Engineer: The target is a Malassezia ribosomal protein/NADH dehydrogenase domain-containing protein, possibly one domain of it: MPSARELATVLEFLQTGAASRRLPGVKSLQFRVPKKFSDRRDWTLMRRELPRLVYANPALQVDVEHPNDEPPSMQVQFSNMPARTIVFGEKNASDIVRELMTMAQFTEKPASS

The starting design is a 74-residue minibinder: MSEDDEFFSPEEREEVEKSYEKLMKKTEGNPKAFQLLLIKLLNQVPEEELSPRTREIKEDWKKNGLFEAYLKAQ

A model of the two together, with the target as the first chain:
């Protein structure tokens, strides 16, 4: 039976780490990953990093699909840019998060002229 | 003990990771189930038990209408 303090502690735990960052120019993420998290990279991404992103970004919509025999990837929808796709390939979870954060910086872009 | 990326002592981190894993196991990696869990947790914990940063996040969730938008999107 989790106490109110235990639950509050979990909520604080979700605020730690690099993925706990606001991404105001990102509207949605769509993950296309295997149904089983047998790969440690996918497990870390979906169980540790994604929850932090969702928590810090209340407007962010997230969908997960489990297509057969596709390379795992994440599609990123932006407010003011064309959608981009990060194919996971050899990247670890930290690399994928960093790549997302770099893309999000472009939504804060220098003044468009 | 290094403090900068640790809001928790090693014992606290181990304990909270266990609690986190129990909660996340039930979501089975489904982000909509996780969002629903978050809405529930944010409403279940009394305001005085929430840190100032957590209260700010909760208010941001409310101000953005995500509770209502999430329910309508289901």
């Amino acid at each position: 039976m989790p106490s109110a303090r235990e639950l509050a502690t979990v909520l604080e735990f979700l605020q730690t780490g690099a993925a706990s960052r606001r991404l105001p120019g990102v509207k949605s993420l769509q993950f296309r990953v295997p149904k089983k998290f047998s790969d440690r990279r996918d497990w870390t991404l979906m169980r540790r990093e994604l929850p932090r992103l969702v928590y810090a970004n209340p407007a962010l919509q997230v969908d997960v699909e489990h297509p057969n025999d596709e390379p795992p990837s994440m599609q990123v929808q932006f407010s003011n840019m064309p959608a981009r796709t990060i194919v996971f390939g050899e990247k670890n979870a930290s690399d994928i998060v960093r790549e997302l954060m770099t893309m999000a910086q472009f939504t804060e872009k220098p003044a468009s002229s | 003990m290094s403090e900068d990326d640790e809001f928790f002592s090693p014992e606290e981190r181990e304990e909270v990771e266990k609690s986190y894993e129990k909660l996340m196991k039930k979501t089975e990696g489904n982000p909509k189930a996780f969002q629903l869990l978050l809405i529930k947790l944010l409403n279940q914990v009394p305001e005085e038990e929430l840190s100032p940063r957590t209260r700010e996040i909760k208010e941001d969730w409310k101000k953005n209408g995500l509770f209502e938008a999430y329910l309508k999107a289901q």

What is the site like?

Analyst: It is largely helical. Target L7, V10, L11, F13, L14, P51, V54 and Y55 offer hydrophobic surface, alongside polar E12, Q15, R22, R47 and R48. Every structure and binding outcome here is a prediction, with nothing measured. Each candidate is compared with the baseline, the best design so far.

Engineer: What does V45->H + T54->V + N64->L do? Binder V45 rests on target L7, T54 touches L11 and hydrogen-bonds to Q15, and N64 grazes P58.

Analyst: It underperforms in silico, and the pose shifts. H45 moves to target S3 and A4, V54 to A8, and L64 onto P58. Valine lacks threonine's hydroxyl, so losing the Q15 bond may contribute.

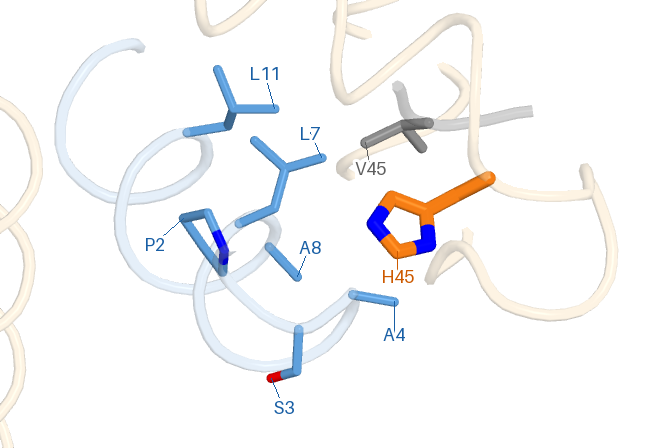
Binder V45->H near target S3, A4 and L7, with the old side chain gray, the new one orange and target residues blue. Dashes in these pictures mark polar contacts in a single prediction; the discussion ignores those that don't recur across predictions.

Engineer: And V16->S + E21->F? Binder V16 lies against target T9, V10 and F13, while E21 touches W43 and forms salt bridges with R47 and R48.

Analyst: This candidate underperforms in silico. S16 only brushes target T9, and F21 meets W43 and R48 without a charge to pair with arginine. Lost packing and lost salt bridges are both plausible costs.

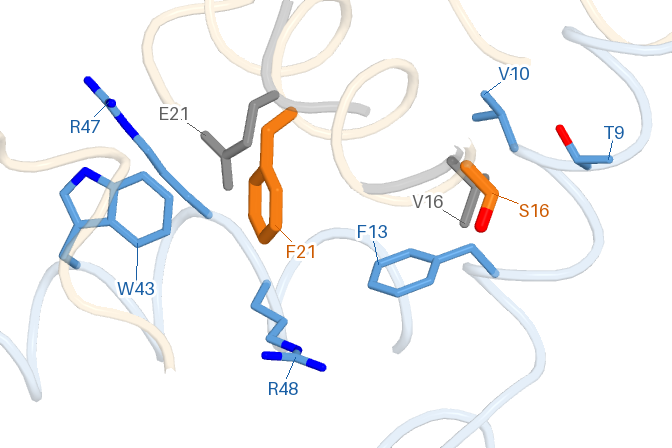
Binder V16->S + E21->F with target T9, V10, F13, W43, R47 and R48.

Engineer: What about L23->Y + P31->W + Q35->L? Binder L23 touches target V10, P31 covers V62 and V64, and Q35 has no lasting partner.

Analyst: In silico, it underperforms. Y23 adds a hydrogen bond to target E6, and W31 and L35 both reach P51 and V54. Binder M24 loses target P51, so the newcomers may displace useful packing.

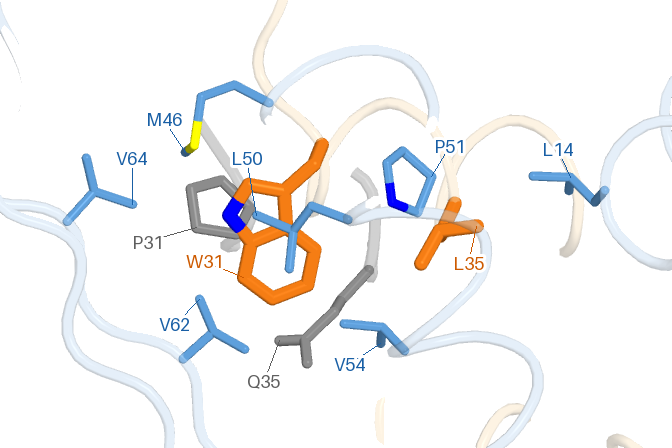
Binder P31->W + Q35->L with target L50, P51, V54, V62 and V64.

Engineer: How does F34->Q + P46->L + L50->R fare? Binder F34 sits on target L14, P51 and V54, P46 touches A4, and L50 skims L11.

Analyst: It underperforms badly in silico, with no reliable placement to read contacts from. Polar glutamine probably suits that hydrophobic patch poorly, though the loop substitutions could also be responsible.

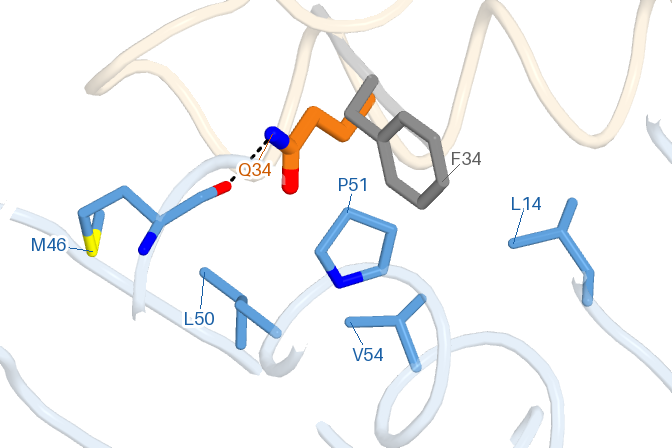
Binder F34->Q with target L14, P51 and V54.

Engineer: And G29->V + F34->V + L66->W? Besides that F34 patch, binder G29 lightly touches target F37, M46, R47 and V64, and L66 contacts P58.

Analyst: The combination underperforms in silico, in an altered pose. V29 meets target F37 and W66 keeps P58, but V34 retains only L14. Valine may be too short to span the patch.

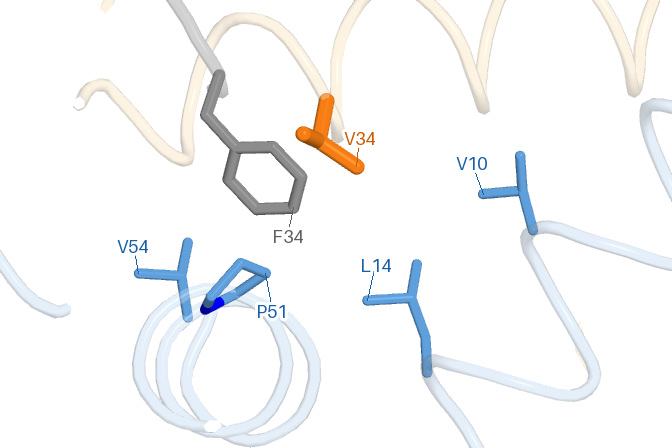
Binder F34->V with target V10, L14, P51 and V54.

Engineer: What of V16->F + E17->Q + L50->I? Binder V16 contacts target T9, V10 and F13, E17 leans on F13, and L50 hardly reaches L11.

Analyst: By a wide margin, it underperforms in silico, and no trustworthy pose emerges. A ring may overcrowd valine's space, but that substitution is not isolated.

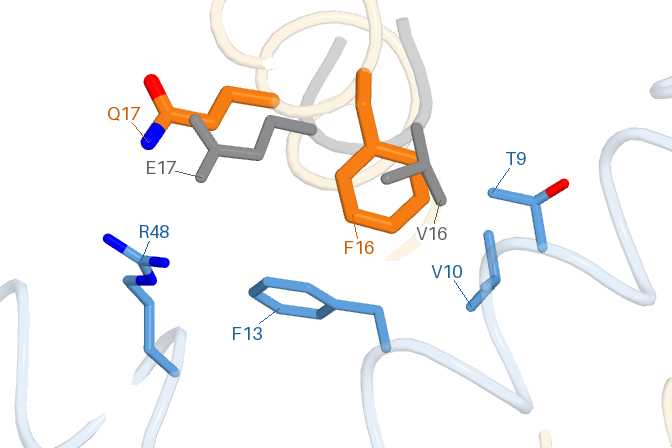
Binder V16->F + E17->Q with target T9, V10, F13 and R48.

Engineer: Consider F8->Y + W61->Y + L66->V. Binder F8 covers target T9, E12, F13 and T16. W61 touches V54 and P58 and hydrogen-bonds to the Y55 backbone, and L66 touches P58.

Analyst: That underperforms in silico. Y8 merely grazes target E12 and F13, and V66 nearly loses P58. Y61 keeps P58 and bonds to the V54 backbone. Thinner packing may explain the decline.

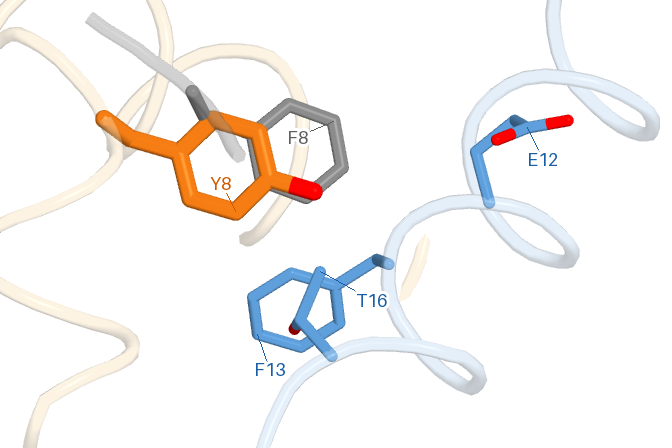
Binder F8->Y with target E12, F13 and T16, the old binder laid onto the new pose.

Engineer: And F7->L + W61->Y? Binder F7 has no consistent contact, and W61 has those same partners.

Analyst: It roughly matches the baseline in silico and is not kept. L7 brushes target T16, while Y61 touches P58 and bonds to the V54 and Y55 backbones. Tyrosine apparently can replace tryptophan, since both offer a ring and a hydrogen-bond donor.

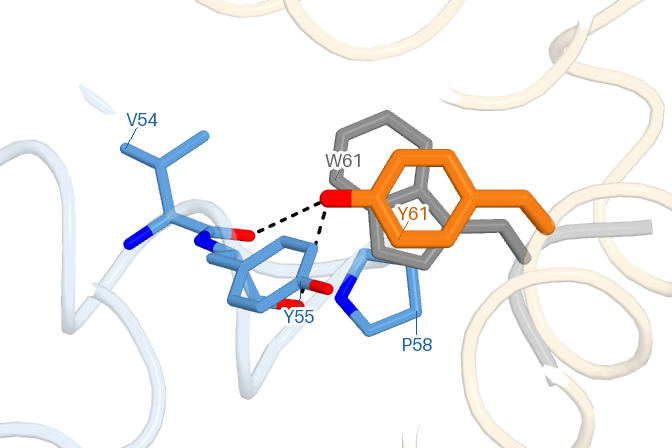
Binder W61->Y with target V54, Y55 and P58.

Engineer: What about F8->Y + R13->H? Binder F8 spans target T9 to T16, and R13 just reaches F13.

Analyst: The pair underperforms in silico. H13 settles against target F13, but Y8 keeps only T9. Both candidates with Y8 lose packing there, suggesting that the added hydroxyl fits poorly.

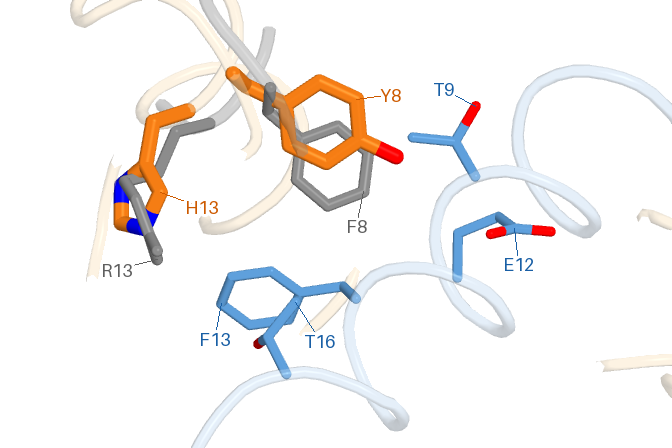
Binder F8->Y + R13->H with target T9, E12, F13 and T16.

Engineer: How about D4->A + D60->E? Binder D4 has no stable contact, and D60 forms a salt bridge with target R22.

Analyst: This outperforms the baseline in silico, and both substitutions carry forward. Binder A4 contacts target F13 and T16, and E60 reaches P58. Alanine favors helices and sits more easily than aspartate beside an aromatic ring, while glutamate keeps the charge with more reach. Either could help.

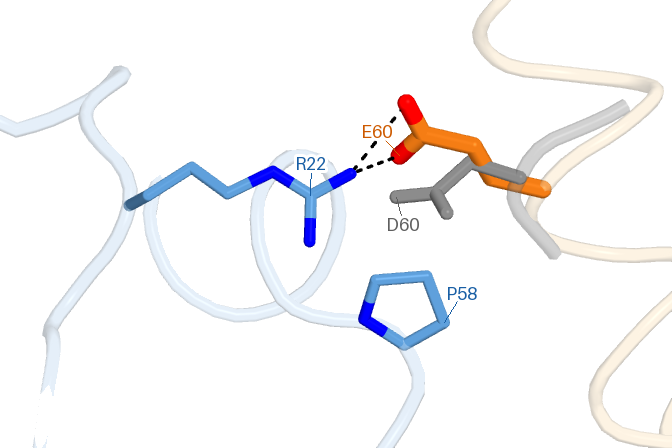
Binder D60->E with target R22 and P58.

Engineer: And Y20->F + L38->F + L41->M? Binder Y20 touches target F13, L14 and R48 and bonds to the R47 backbone. L38 touches Y55, and L41 touches L7 and L11.

Analyst: In silico, the trio outperforms the baseline and replaces it. F20 keeps its packing without the hydrogen bond. F38 spreads across target L14, P51, V54 and Y55, and M41 adds V10. Fuller hydrophobic coverage is the likely gain, though no substitution earns sole credit.

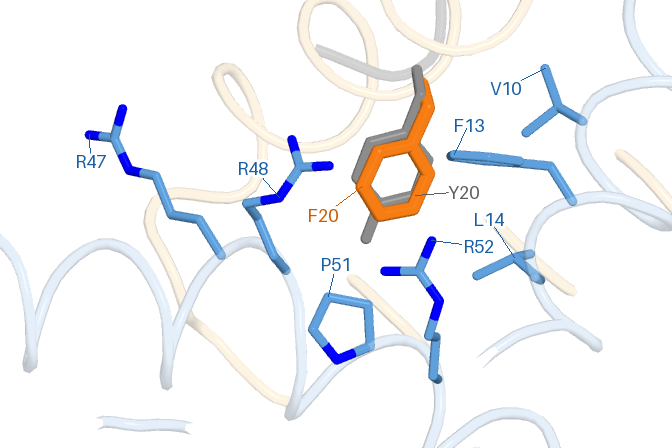
Binder Y20->F with target F13, L14, R47 and R48.

Engineer: What does K25->A + E28->G + F34->M do? Binder K25 grazes target R47, E28 grazes F37 and R47, and F34 now lies on L50, P51 and V54.

Analyst: It outperforms in silico, so all three join the baseline. M34 keeps the same partners, and A25 and G28 remain marginal. The contacts do not explain the gain, although flexible methionine may fit more comfortably alongside binder F38.

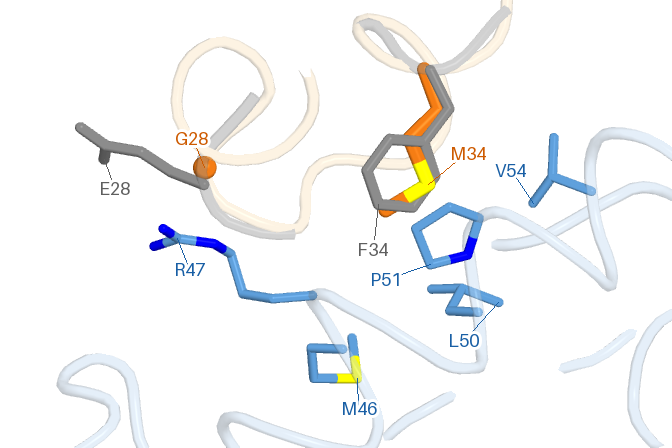
Binder F34->M + E28->G with target R47, L50, P51 and V54.

Engineer: And L42->I + I57->T? Binder L42 rests on target L11, and I57 on Q15 and Y55.

Analyst: This one underperforms in silico. I42 keeps target L11, but T57 holds only Y55. Binder W61 and N64 lose their hydrogen bonds to the target backbone, so smaller, polar threonine may loosen that helix's fit.

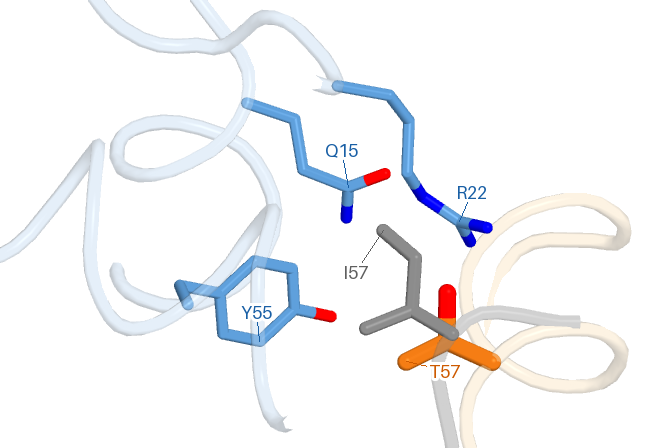
Binder I57->T with target Q15, R22 and Y55.

Engineer: What about E17->N + S19->K + L42->Y? Binder E17 touches target F13, S19 hydrogen-bonds to E6, and L42 contacts L11.

Analyst: The candidate underperforms in silico. N17 keeps target F13, K19 forms a salt bridge with E6, and Y42 adds a hydrogen bond to Y55. These favorable-looking contacts leave the decline unexplained.

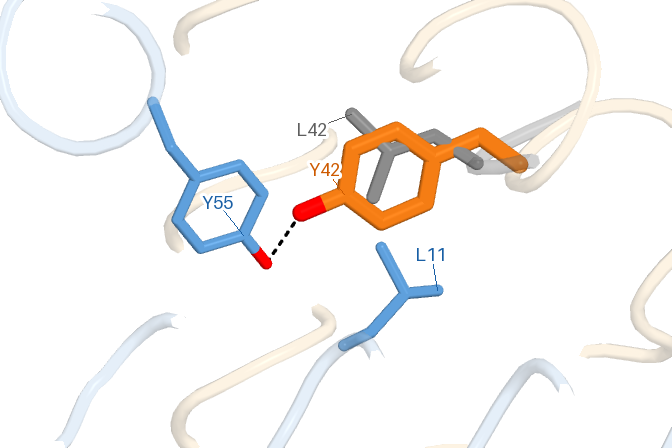
Binder L42->Y with target L11 and Y55.

Engineer: And M34->F + N64->W? Binder M34 covers target L50, P51 and V54, and N64 bonds to the P58 backbone.

Analyst: It underperforms sharply in silico. F34 keeps those partners, while W64 trades the hydrogen bond for packing on target P58 and A59. Earlier baselines accommodate F34, which casts more suspicion on the bulky tryptophan.

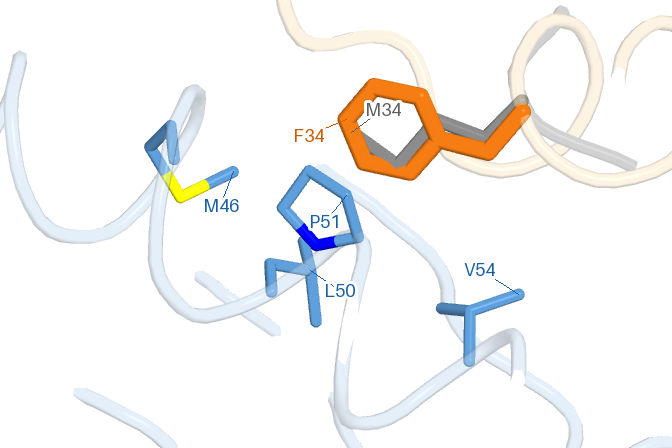
Binder M34->F with target L50, P51 and V54.

Engineer: How does E3->S + L42->I fare? Binder E3 lacks a steady partner, and L42 touches target L11.

Analyst: It is about level in silico, so the baseline stands. S3 brushes target T16, and I42 keeps L11. Isoleucine seems tolerated, pointing to I57->T as the likelier cause of the earlier loss.

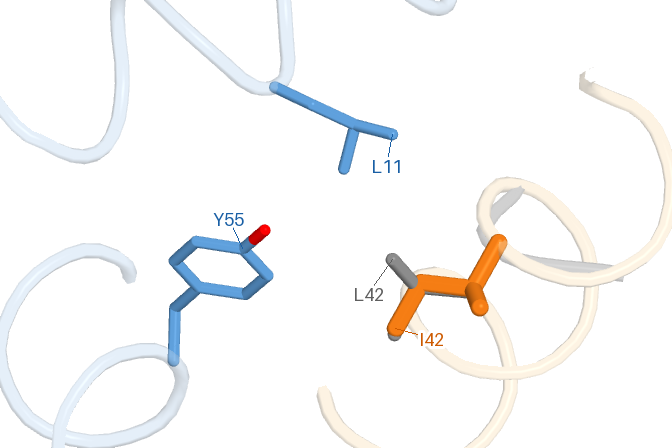
Binder L42->I with target L11 and Y55.

Engineer: Which design is best overall?

Analyst: The one carrying D4->A + Y20->F + K25->A + E28->G + F34->M + L38->F + L41->M + D60->E. It far outperforms the start in silico, with a confidently predicted interface: MSEADEFFSPEEREEVEKSFEKLMAKTGGNPKAMQLLFIKMLNQVPEEELSPRTREIKEEWKKNGLFEAYLKAQ

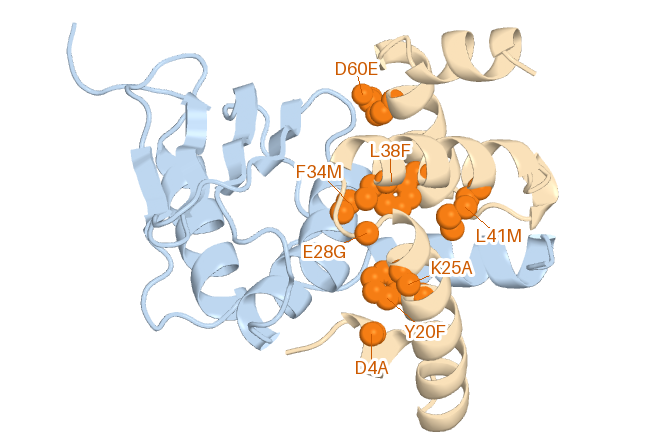
The whole final complex, target pale blue and binder pale orange, with side chains that differ from the start as orange spheres.

Engineer: What does this target want from a binder?

Analyst: The predictions favor well-fitted hydrophobic side chains. Binder F8, V16 and F20 surround target F13. M34 and F38 cover target P51 and V54, M41 and leucine or isoleucine at 42 meet target L11, and I57 lies on target Y55.

Around these, they favor acids at binder 21 and 60, which in this design pair with target R48 and R22. They also favor T54 bonding to target Q15, and an aromatic donor at 61 plus N64 bonding to the target backbone.

They disfavor candidates with tyrosine at binder 8, serine or phenylalanine at 16, glutamine or valine at 34, threonine at 57, or leucine or tryptophan at 64. Each of those comes with other substitutions, so the blame is inferred. Extra contacts alone do not ensure better predicted binding.